The starting design was a 94-residue minibinder modelled against bacterial uridine kinase. All structures and outcomes described here came from computation, and none was measured experimentally.

Target sequence: MLPSPAAAGRRVFVGIDGVDGSGKTTFADALAASLQGPVVRVSIDGFHLPRRERYRQGRDSPRGFWEDSYDYGAFLRLVVEPLRPGGTGAYSCSSHDLDSDLPLAGPKFTAPELATVLVDGLFLHRPELAGVWDCSVFLDVSLETSCGRMALRDGSDPDPQARSNRRYVLGQKIYLSTCDPRSAAEIVVDNNDYQAPRVLWGSADEMPPAG

Starting binder: ELRLRPPTEADRAELRRYLRQGVDPIDIAEYYLRRLQASSSDDDDDDARRRRRRRRGARAMAENVLALALAEAREKYPRDDPRVRAVLERLAAR

Modelled complex:
Amino acid sequence: MLPSPAAAGRRVFVGIDGVDGSGKTTFADALAASLQGPVVRVSIDGFHLPRRERYRQGRDSPRGFWEDSYDYGAFLRLVVEPLRPGGTGAYSCSSHDLDSDLPLAGPKFTAPELATVLVDGLFLHRPELAGVWDCSVFLDVSLETSCGRMALRDGSDPDPQARSNRRYVLGQKIYLSTCDPRSAAEIVVDNNDYQAPRVLWGSADEMPPAG
Amino acid sequence: ELRLRPPTEADRAELRRYLRQGVDPIDIAEYYLRRLQASSSDDDDDDARRRRRRRRGARAMAENVLALALAEAREKYPRDDPRVRAVLERLAAR
Repeated sequence: MLPSPAAAGRRVFVGIDGVDGSGKTTFADALAASLQGPVVRVSIDGFHLPRRERYRQGRDSPRGFWEDSYDYGAFLRLVVEPLRPGGTGAYSCSSHDLDSDLPLAGPKFTAPELATVLVDGLFLHRPELAGVWDCSVFLDVSLETSCGRMALRDGSDPDPQARSNRRYVLGQKIYLSTCDPRSAAEIVVDNNDYQAPRVLWGSADEMPPAG
Repeated sequence: ELRLRPPTEADRAELRRYLRQGVDPIDIAEYYLRRLQASSSDDDDDDARRRRRRRRGARAMAENVLALALAEAREKYPRDDPRVRAVLERLAAR
């Protein structure tokens, strides 16, 4: 069961984690629509590091993808700190525009005091975000399924072994082996079939309808 | 081009999300204008290239949200408002 802001007397943070192509955004949007009460919806994808920093370990580096993709300091300052007890309540959904590679702060929102802060993104069980999540969901999808879905969306190679996928597949494997998000998450969902997601453990009452 | 395609319900929902939370439509317009005026760095940035392709129509959405937000701002503020004028001038310079 997801934590309730009303029961907690404060905002609650819920993380939706999973590899690329695991359905994080679709799952998070459906969950947001099913929740009672206000929802603050944020994606980690608003918080990329600049290109120069993202590639400092090499253009094709898997470790660079794992270590250098996101500006966690900006995410903590612009989302987490304002929305915790004692915070201002004023947050932004982005610090950087990936497409233009410009530092673009998004507009400021004011969050309701008893809102669910629902964040989706890669790498959410990393140490830099320890203690952020009141509850977390991991969408358990194989990298084969991930690459197949990404190929349909963005034209990337469906083969996980393709050279063009090396940075992303191996970078995500570093995350999975280092942080073990499947074991760390409170709720794990097998999302290898979009039309038949299956809760492996946790409460099915929090599950959004299949997309 | 700002009128590449007609606005969709997704475009309108994005604007409404901001407006419901009290974000000033001129702040929304300024934000999307800055995103659209930036150059892409496709050749050396595979991370960005993969994201652009994952969100088919993301640029078209940004164009439509800008246009919708600007229309809201023009209803809220006088025609000679300095921020509205600045957005219109930057848009015309494209």

The binder's first two helices lay along a target loop, with Y18 against target P107 and F109, and Y31, R34 and R35 covering target L104 to P107. An acidic stretch, binder D44 to D47, faced target R51, R54, Y55 and R59. Further along helix 3, the binder's arginines reached target D20, D99 and D154.

## Candidate 1: R52E

When R52E was made in this binder, predicted binding dropped sharply. In helix 3, binder R52 had formed a salt bridge with target D99, whereas the variant could not be placed reliably. Glutamate probably turned that attraction into repulsion. The starting design remained the current lead.

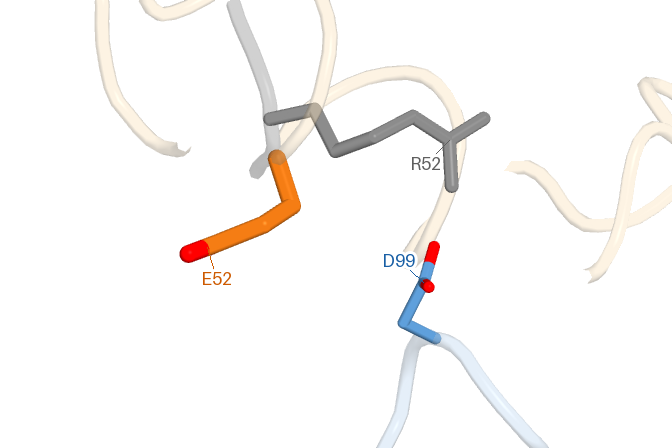
R52E beside target D99, with the old side chain gray, the new one orange and the target residue blue. The close-ups each come from a single predicted structure, whose polar contacts are dashed; a bond that most other predictions lack is treated as absent in the text.

## Candidate 2: R35N and A38D

The R35N/A38D variant's computed affinity was lower than the current lead's, and it was set aside. Binder R35, in helix 2, had rested on target L104, and A38, in the following loop, on target S100 and L102. No dependable pose emerged. Short polar side chains may suit these leucines poorly, but neither mutation was tested alone.

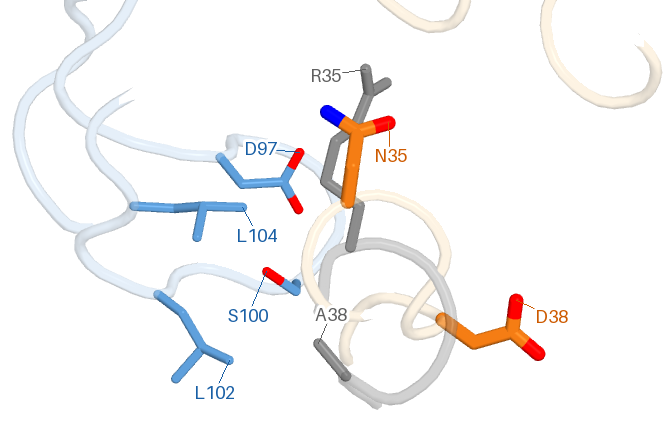
R35N and A38D with target D97, S100, L102 and L104.

## Candidate 3: D46P

Here D46P was examined, and modelled binding was enhanced. Binder D46, at the start of helix 3, had a backbone hydrogen bond to target Y55 and a salt bridge with target R59, but sat near the like-charged target D60. Proline instead nestled against target Y55 and R59, plausibly relieving repulsion and stiffening the helix start. This became the current lead.

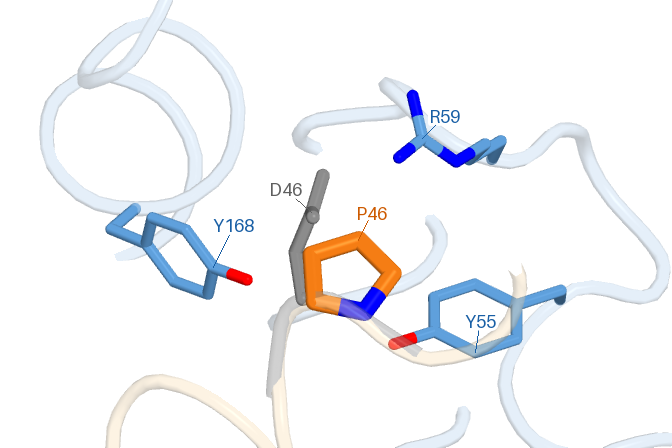
D46P with target Y55, R59 and Y168.

## Candidate 4: Y18L and D47V

Predicted binding after Y18L and D47V was much weaker, and neither was kept. Binder Y18 had lain against target P107 and F109, while D47 had formed salt bridges with target R54 and R167 and hydrogen bonds with target Y55 and Y168. Valine's side chain cannot form such bonds, but the variant had no reliable pose and either mutation could have been responsible.

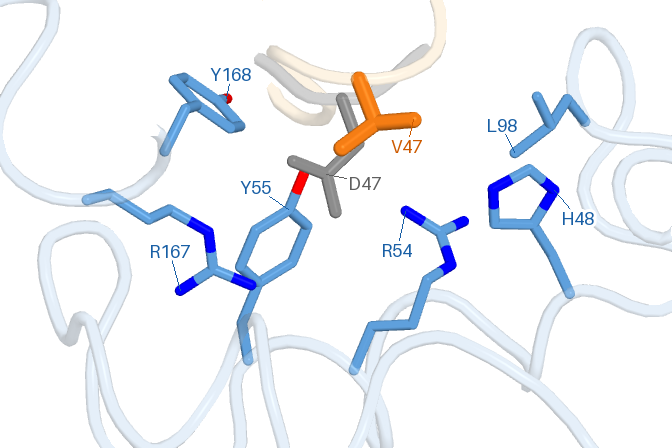
D47V among target R54, Y55, R167 and Y168.

## Candidate 5: Y31N and S39Q

Y31N and S39Q left the design a far weaker predicted binder and were discarded. Binder Y31, in helix 2, had covered target L104, G106 and P107, whereas loop residue S39 only grazed target S100. Losing the broad aromatic ring is a plausible cause, though it was not isolated and the variant's placement was uncertain.

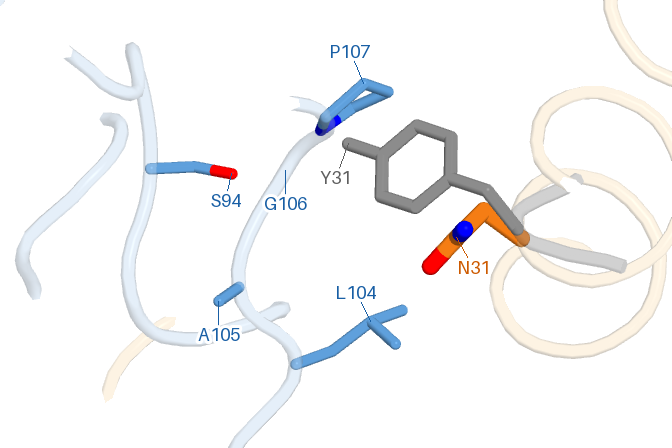
Y31N laid onto the earlier design's pose, near target L104, G106 and P107.

## Candidate 6: Q21A

With Q21A in helix 1, computed binding went down, so the current lead stood. Glutamine and alanine both touched target F109, leaving no local explanation. Elsewhere, binder R54 lost target D20 and M150, while binder R51 picked up a salt bridge with target D20.

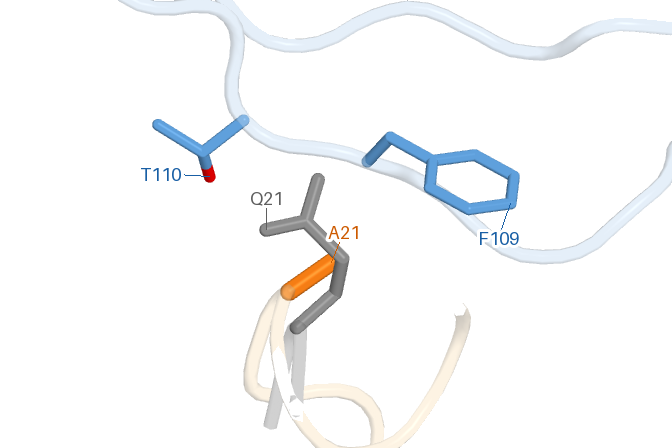
Q21A beside target F109 and T110.

## Candidate 7: R17F and R54H

The R17F/R54H variant's modelled affinity was lower than the current lead's. In helix 1, phenylalanine settled against target F109, which binder R17 had scarcely reached. In helix 3, histidine kept none of binder R54's contacts with target D20, M150, R153 and D154. Neighbouring binder arginines took over some of them, but the pair was not retained.

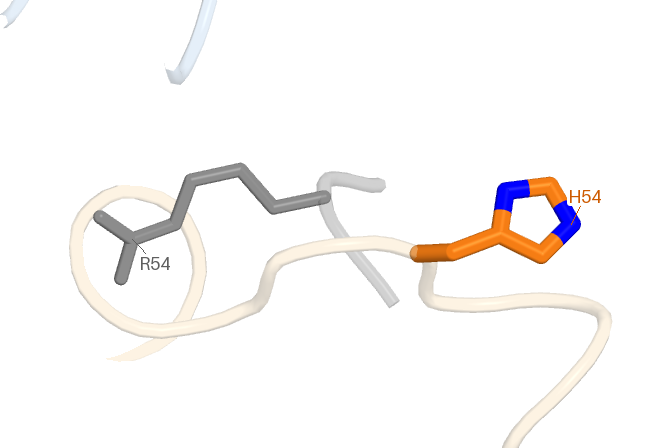
R54H with the old binder laid onto the new pose and no target residue close enough to draw.

## Candidate 8: Y18V and R52N

Y18V and R52N were examined together and diminished predicted binding. Unlike binder Y18, valine reached target F109 but not P107. Asparagine only brushed target D99, with which binder R52 had formed a salt bridge. Either loss could have mattered, and the current lead was unchanged.

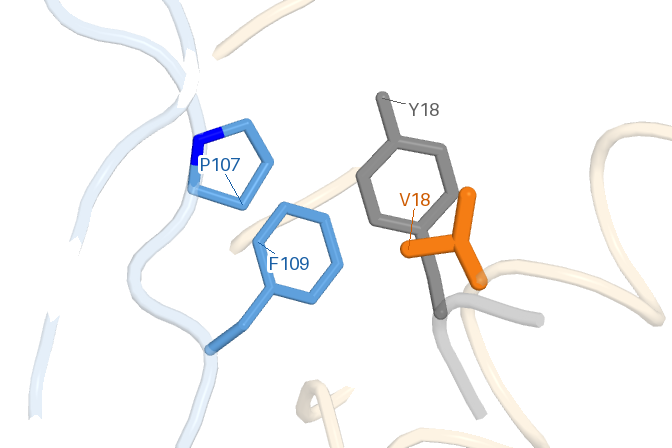
Y18V with target P107 and F109.

## Candidate 9: R17F

Computed binding after R17F alone was weaker, so it was dropped. The ring again met target F109, while binder R54, although unmutated, lost target D20, M150 and D154. The added aromatic contact apparently did not offset changes elsewhere, and candidate 7's decline could not be assigned to R54H.

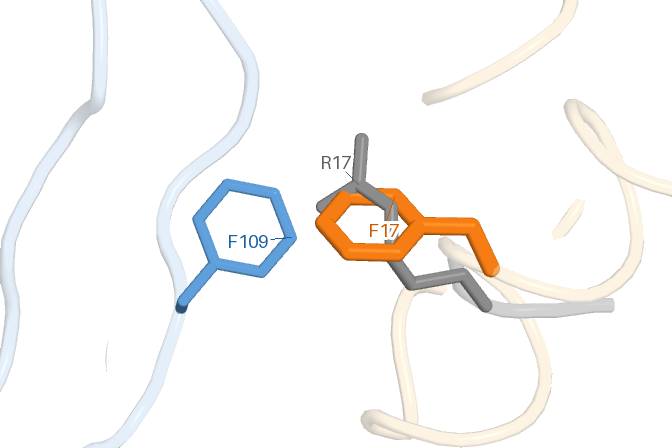
R17F beside target F109.

## Candidate 10: V23A

When V23A was made, predicted binding went up. This binder residue, in the loop between helices 1 and 2, switched from target P107 to F109. Backbone-to-backbone hydrogen bonds appeared between binder Q21 and target T110, and between binder S41 and target D99. The smaller side chain may have let the chains sit closer. V23A joined D46P in the current lead.

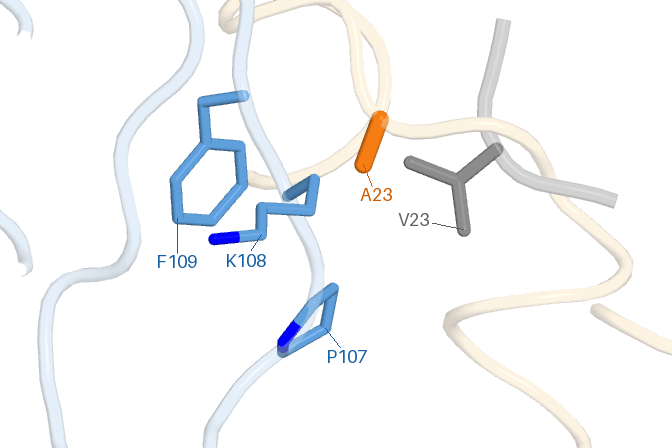
V23A with target P107, K108 and F109.

## Candidate 11: Q21A

On this background, the Q21A variant's expected affinity was about the same as the current lead's, and it was not adopted. Alanine preserved the contact with target F109 and the backbone hydrogen bond with target T110. That bond needs no side chain and was absent in candidate 6, which may explain the differing outcomes.

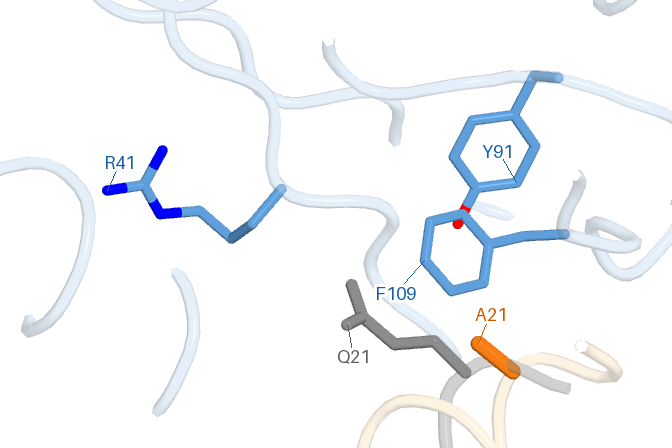
Q21A with target R41, Y91 and F109.

## Candidate 12: R34A and D45S

Here R34A and D45S were examined, and modelled binding was greatly diminished. Binder R34 had leaned on target L104. Binder D45, in the loop before helix 3, had paired with target R54 and hydrogen-bonded to target Y55. Lost packing, lost charge or both may account for the result, as no trustworthy pose was found. Neither mutation was kept.

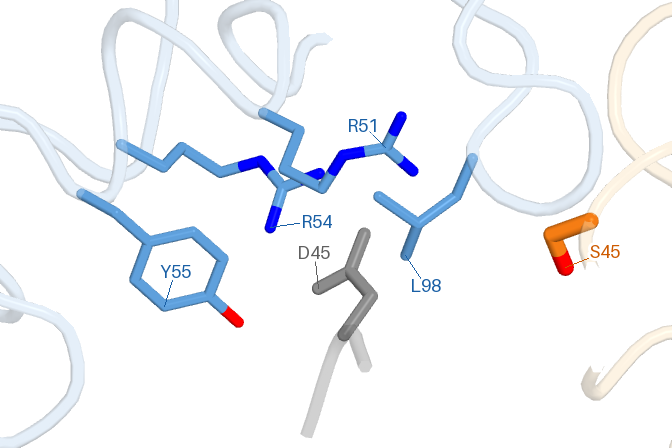
D45S laid onto the earlier design's pose, near target R51, R54, Y55 and L98.

## Candidate 13: R35K and D47E

Predicted binding after R35K and D47E was stronger, and both entered the current lead. Lysine maintained arginine's salt bridge with target D97 and its contact with target L104. Glutamate kept only a backbone hydrogen bond to target Y55, giving up aspartate's links to target R54, R167 and Y168. Those changes did not explain the gain, although binder Y31 gained contact with target L104 and binder R34 bonded to the backbone of target A105.

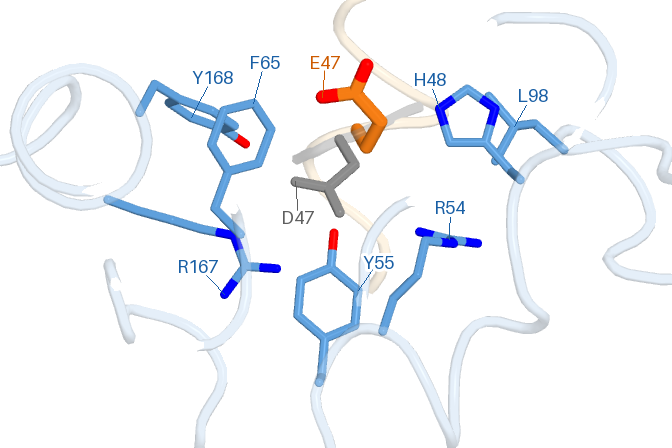
D47E among target R54, Y55, R167 and Y168.

## Candidate 14: A23L

A23L left the design a much weaker binder in the prediction, so alanine stayed. Leucine reached target P107 as well as F109, but the hydrogen bonds from binder Q21 to target T110 and from binder R34 to target A105 disappeared. Consistent with V23A, bulk here seemed to hold the binder away from the target's backbone.

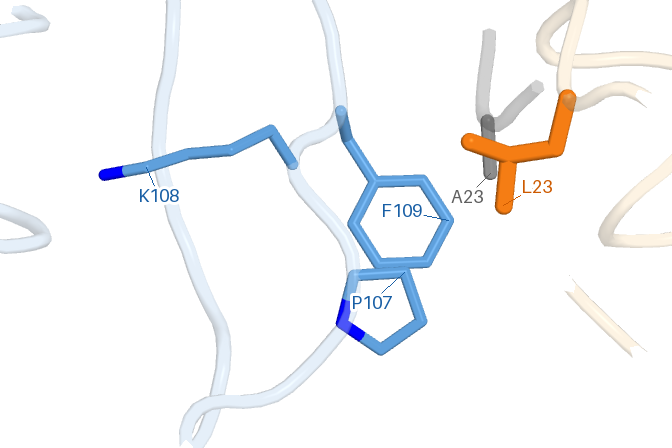
A23L with target P107, K108 and F109.

## Candidate 15: Q21A and R51W

With Q21A and R51W, computed binding went up, and the pair was carried forward. Alanine retained glutamine's contacts with target F109 and T110. In helix 3, tryptophan gave up binder R51's salt bridge with target D45 but lay across target L98 and D99, and binder S40 and R52 gained hydrogen bonds to target D99. Q21A alone had not helped earlier leads, making R51W the likelier contributor.

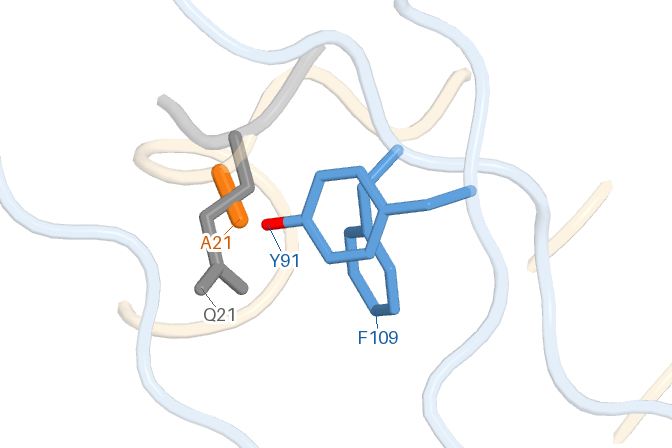
Q21A beside target Y91 and F109.

## Candidate 16: E47D

The E47D variant's predicted affinity roughly matched that of the current lead, which was retained. Aspartate restored salt bridges with target R54 and R167 and hydrogen bonds with target Y55 and Y168, yet these brought no evident benefit. Either acid seemed acceptable, hinting that candidate 13's gain owed more to R35K.

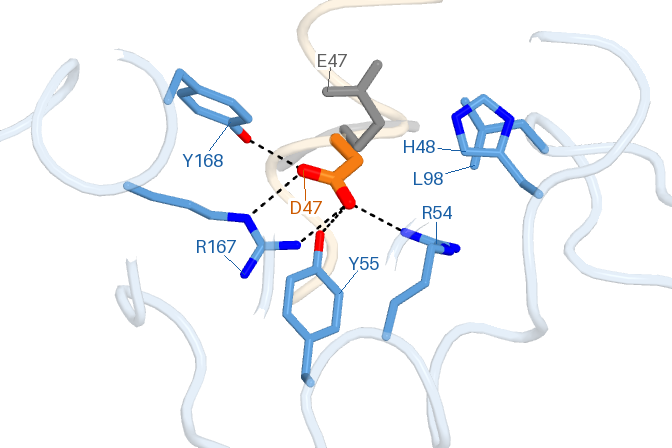
E47D among target R54, Y55, R167 and Y168.

## The final design and the target's preferences

Candidate 15 was the best design overall, carrying Q21A, V23A, R35K, D46P, D47E and R51W. Its predicted binding was far stronger than the starting design's, and its interface was modelled with confidence.

Final binder: ELRLRPPTEADRAELRRYLRAGADPIDIAEYYLRKLQASSSDDDDPEARRWRRRRRGARAMAENVLALALAEAREKYPRDDPRVRAVLERLAAR

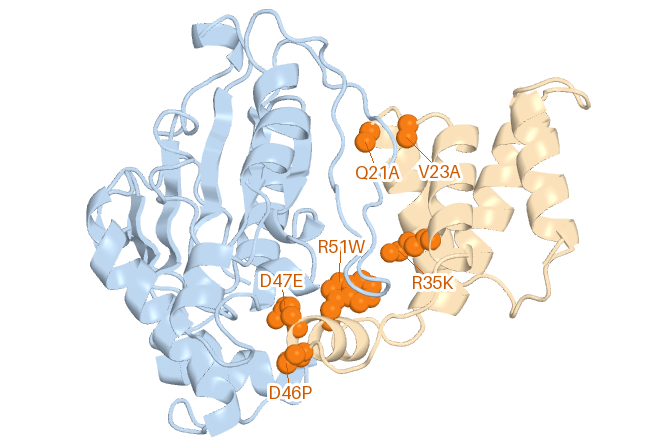
The final complex, with the target pale blue, the binder pale orange and side chains that differ from the start as orange spheres.

Along target L104 to T110, the predictions favored tyrosines at binder positions 18 and 31 and a small residue at 23, with the backbone at 21 bonding to target T110. Long basic side chains at binder 34 and 35 covered target L104, with K35 also pairing with target D97.

Facing target R54, Y55 and R59, the favored designs had acids at binder 44, 45 and 47 and proline at 46. Further along helix 3, the best had tryptophan at 51 against target L98, arginine at 52 for target D99, and arginines at 50, 53 and 54 around target D154.

The predictions disfavored an acid at binder 52, bulk at 23 and phenylalanine at 17. Shrinking the tyrosines or removing the charge at 45 or 47 also fared poorly, though only paired mutations tested this. Extra contacts at a single position did not reliably improve predicted binding.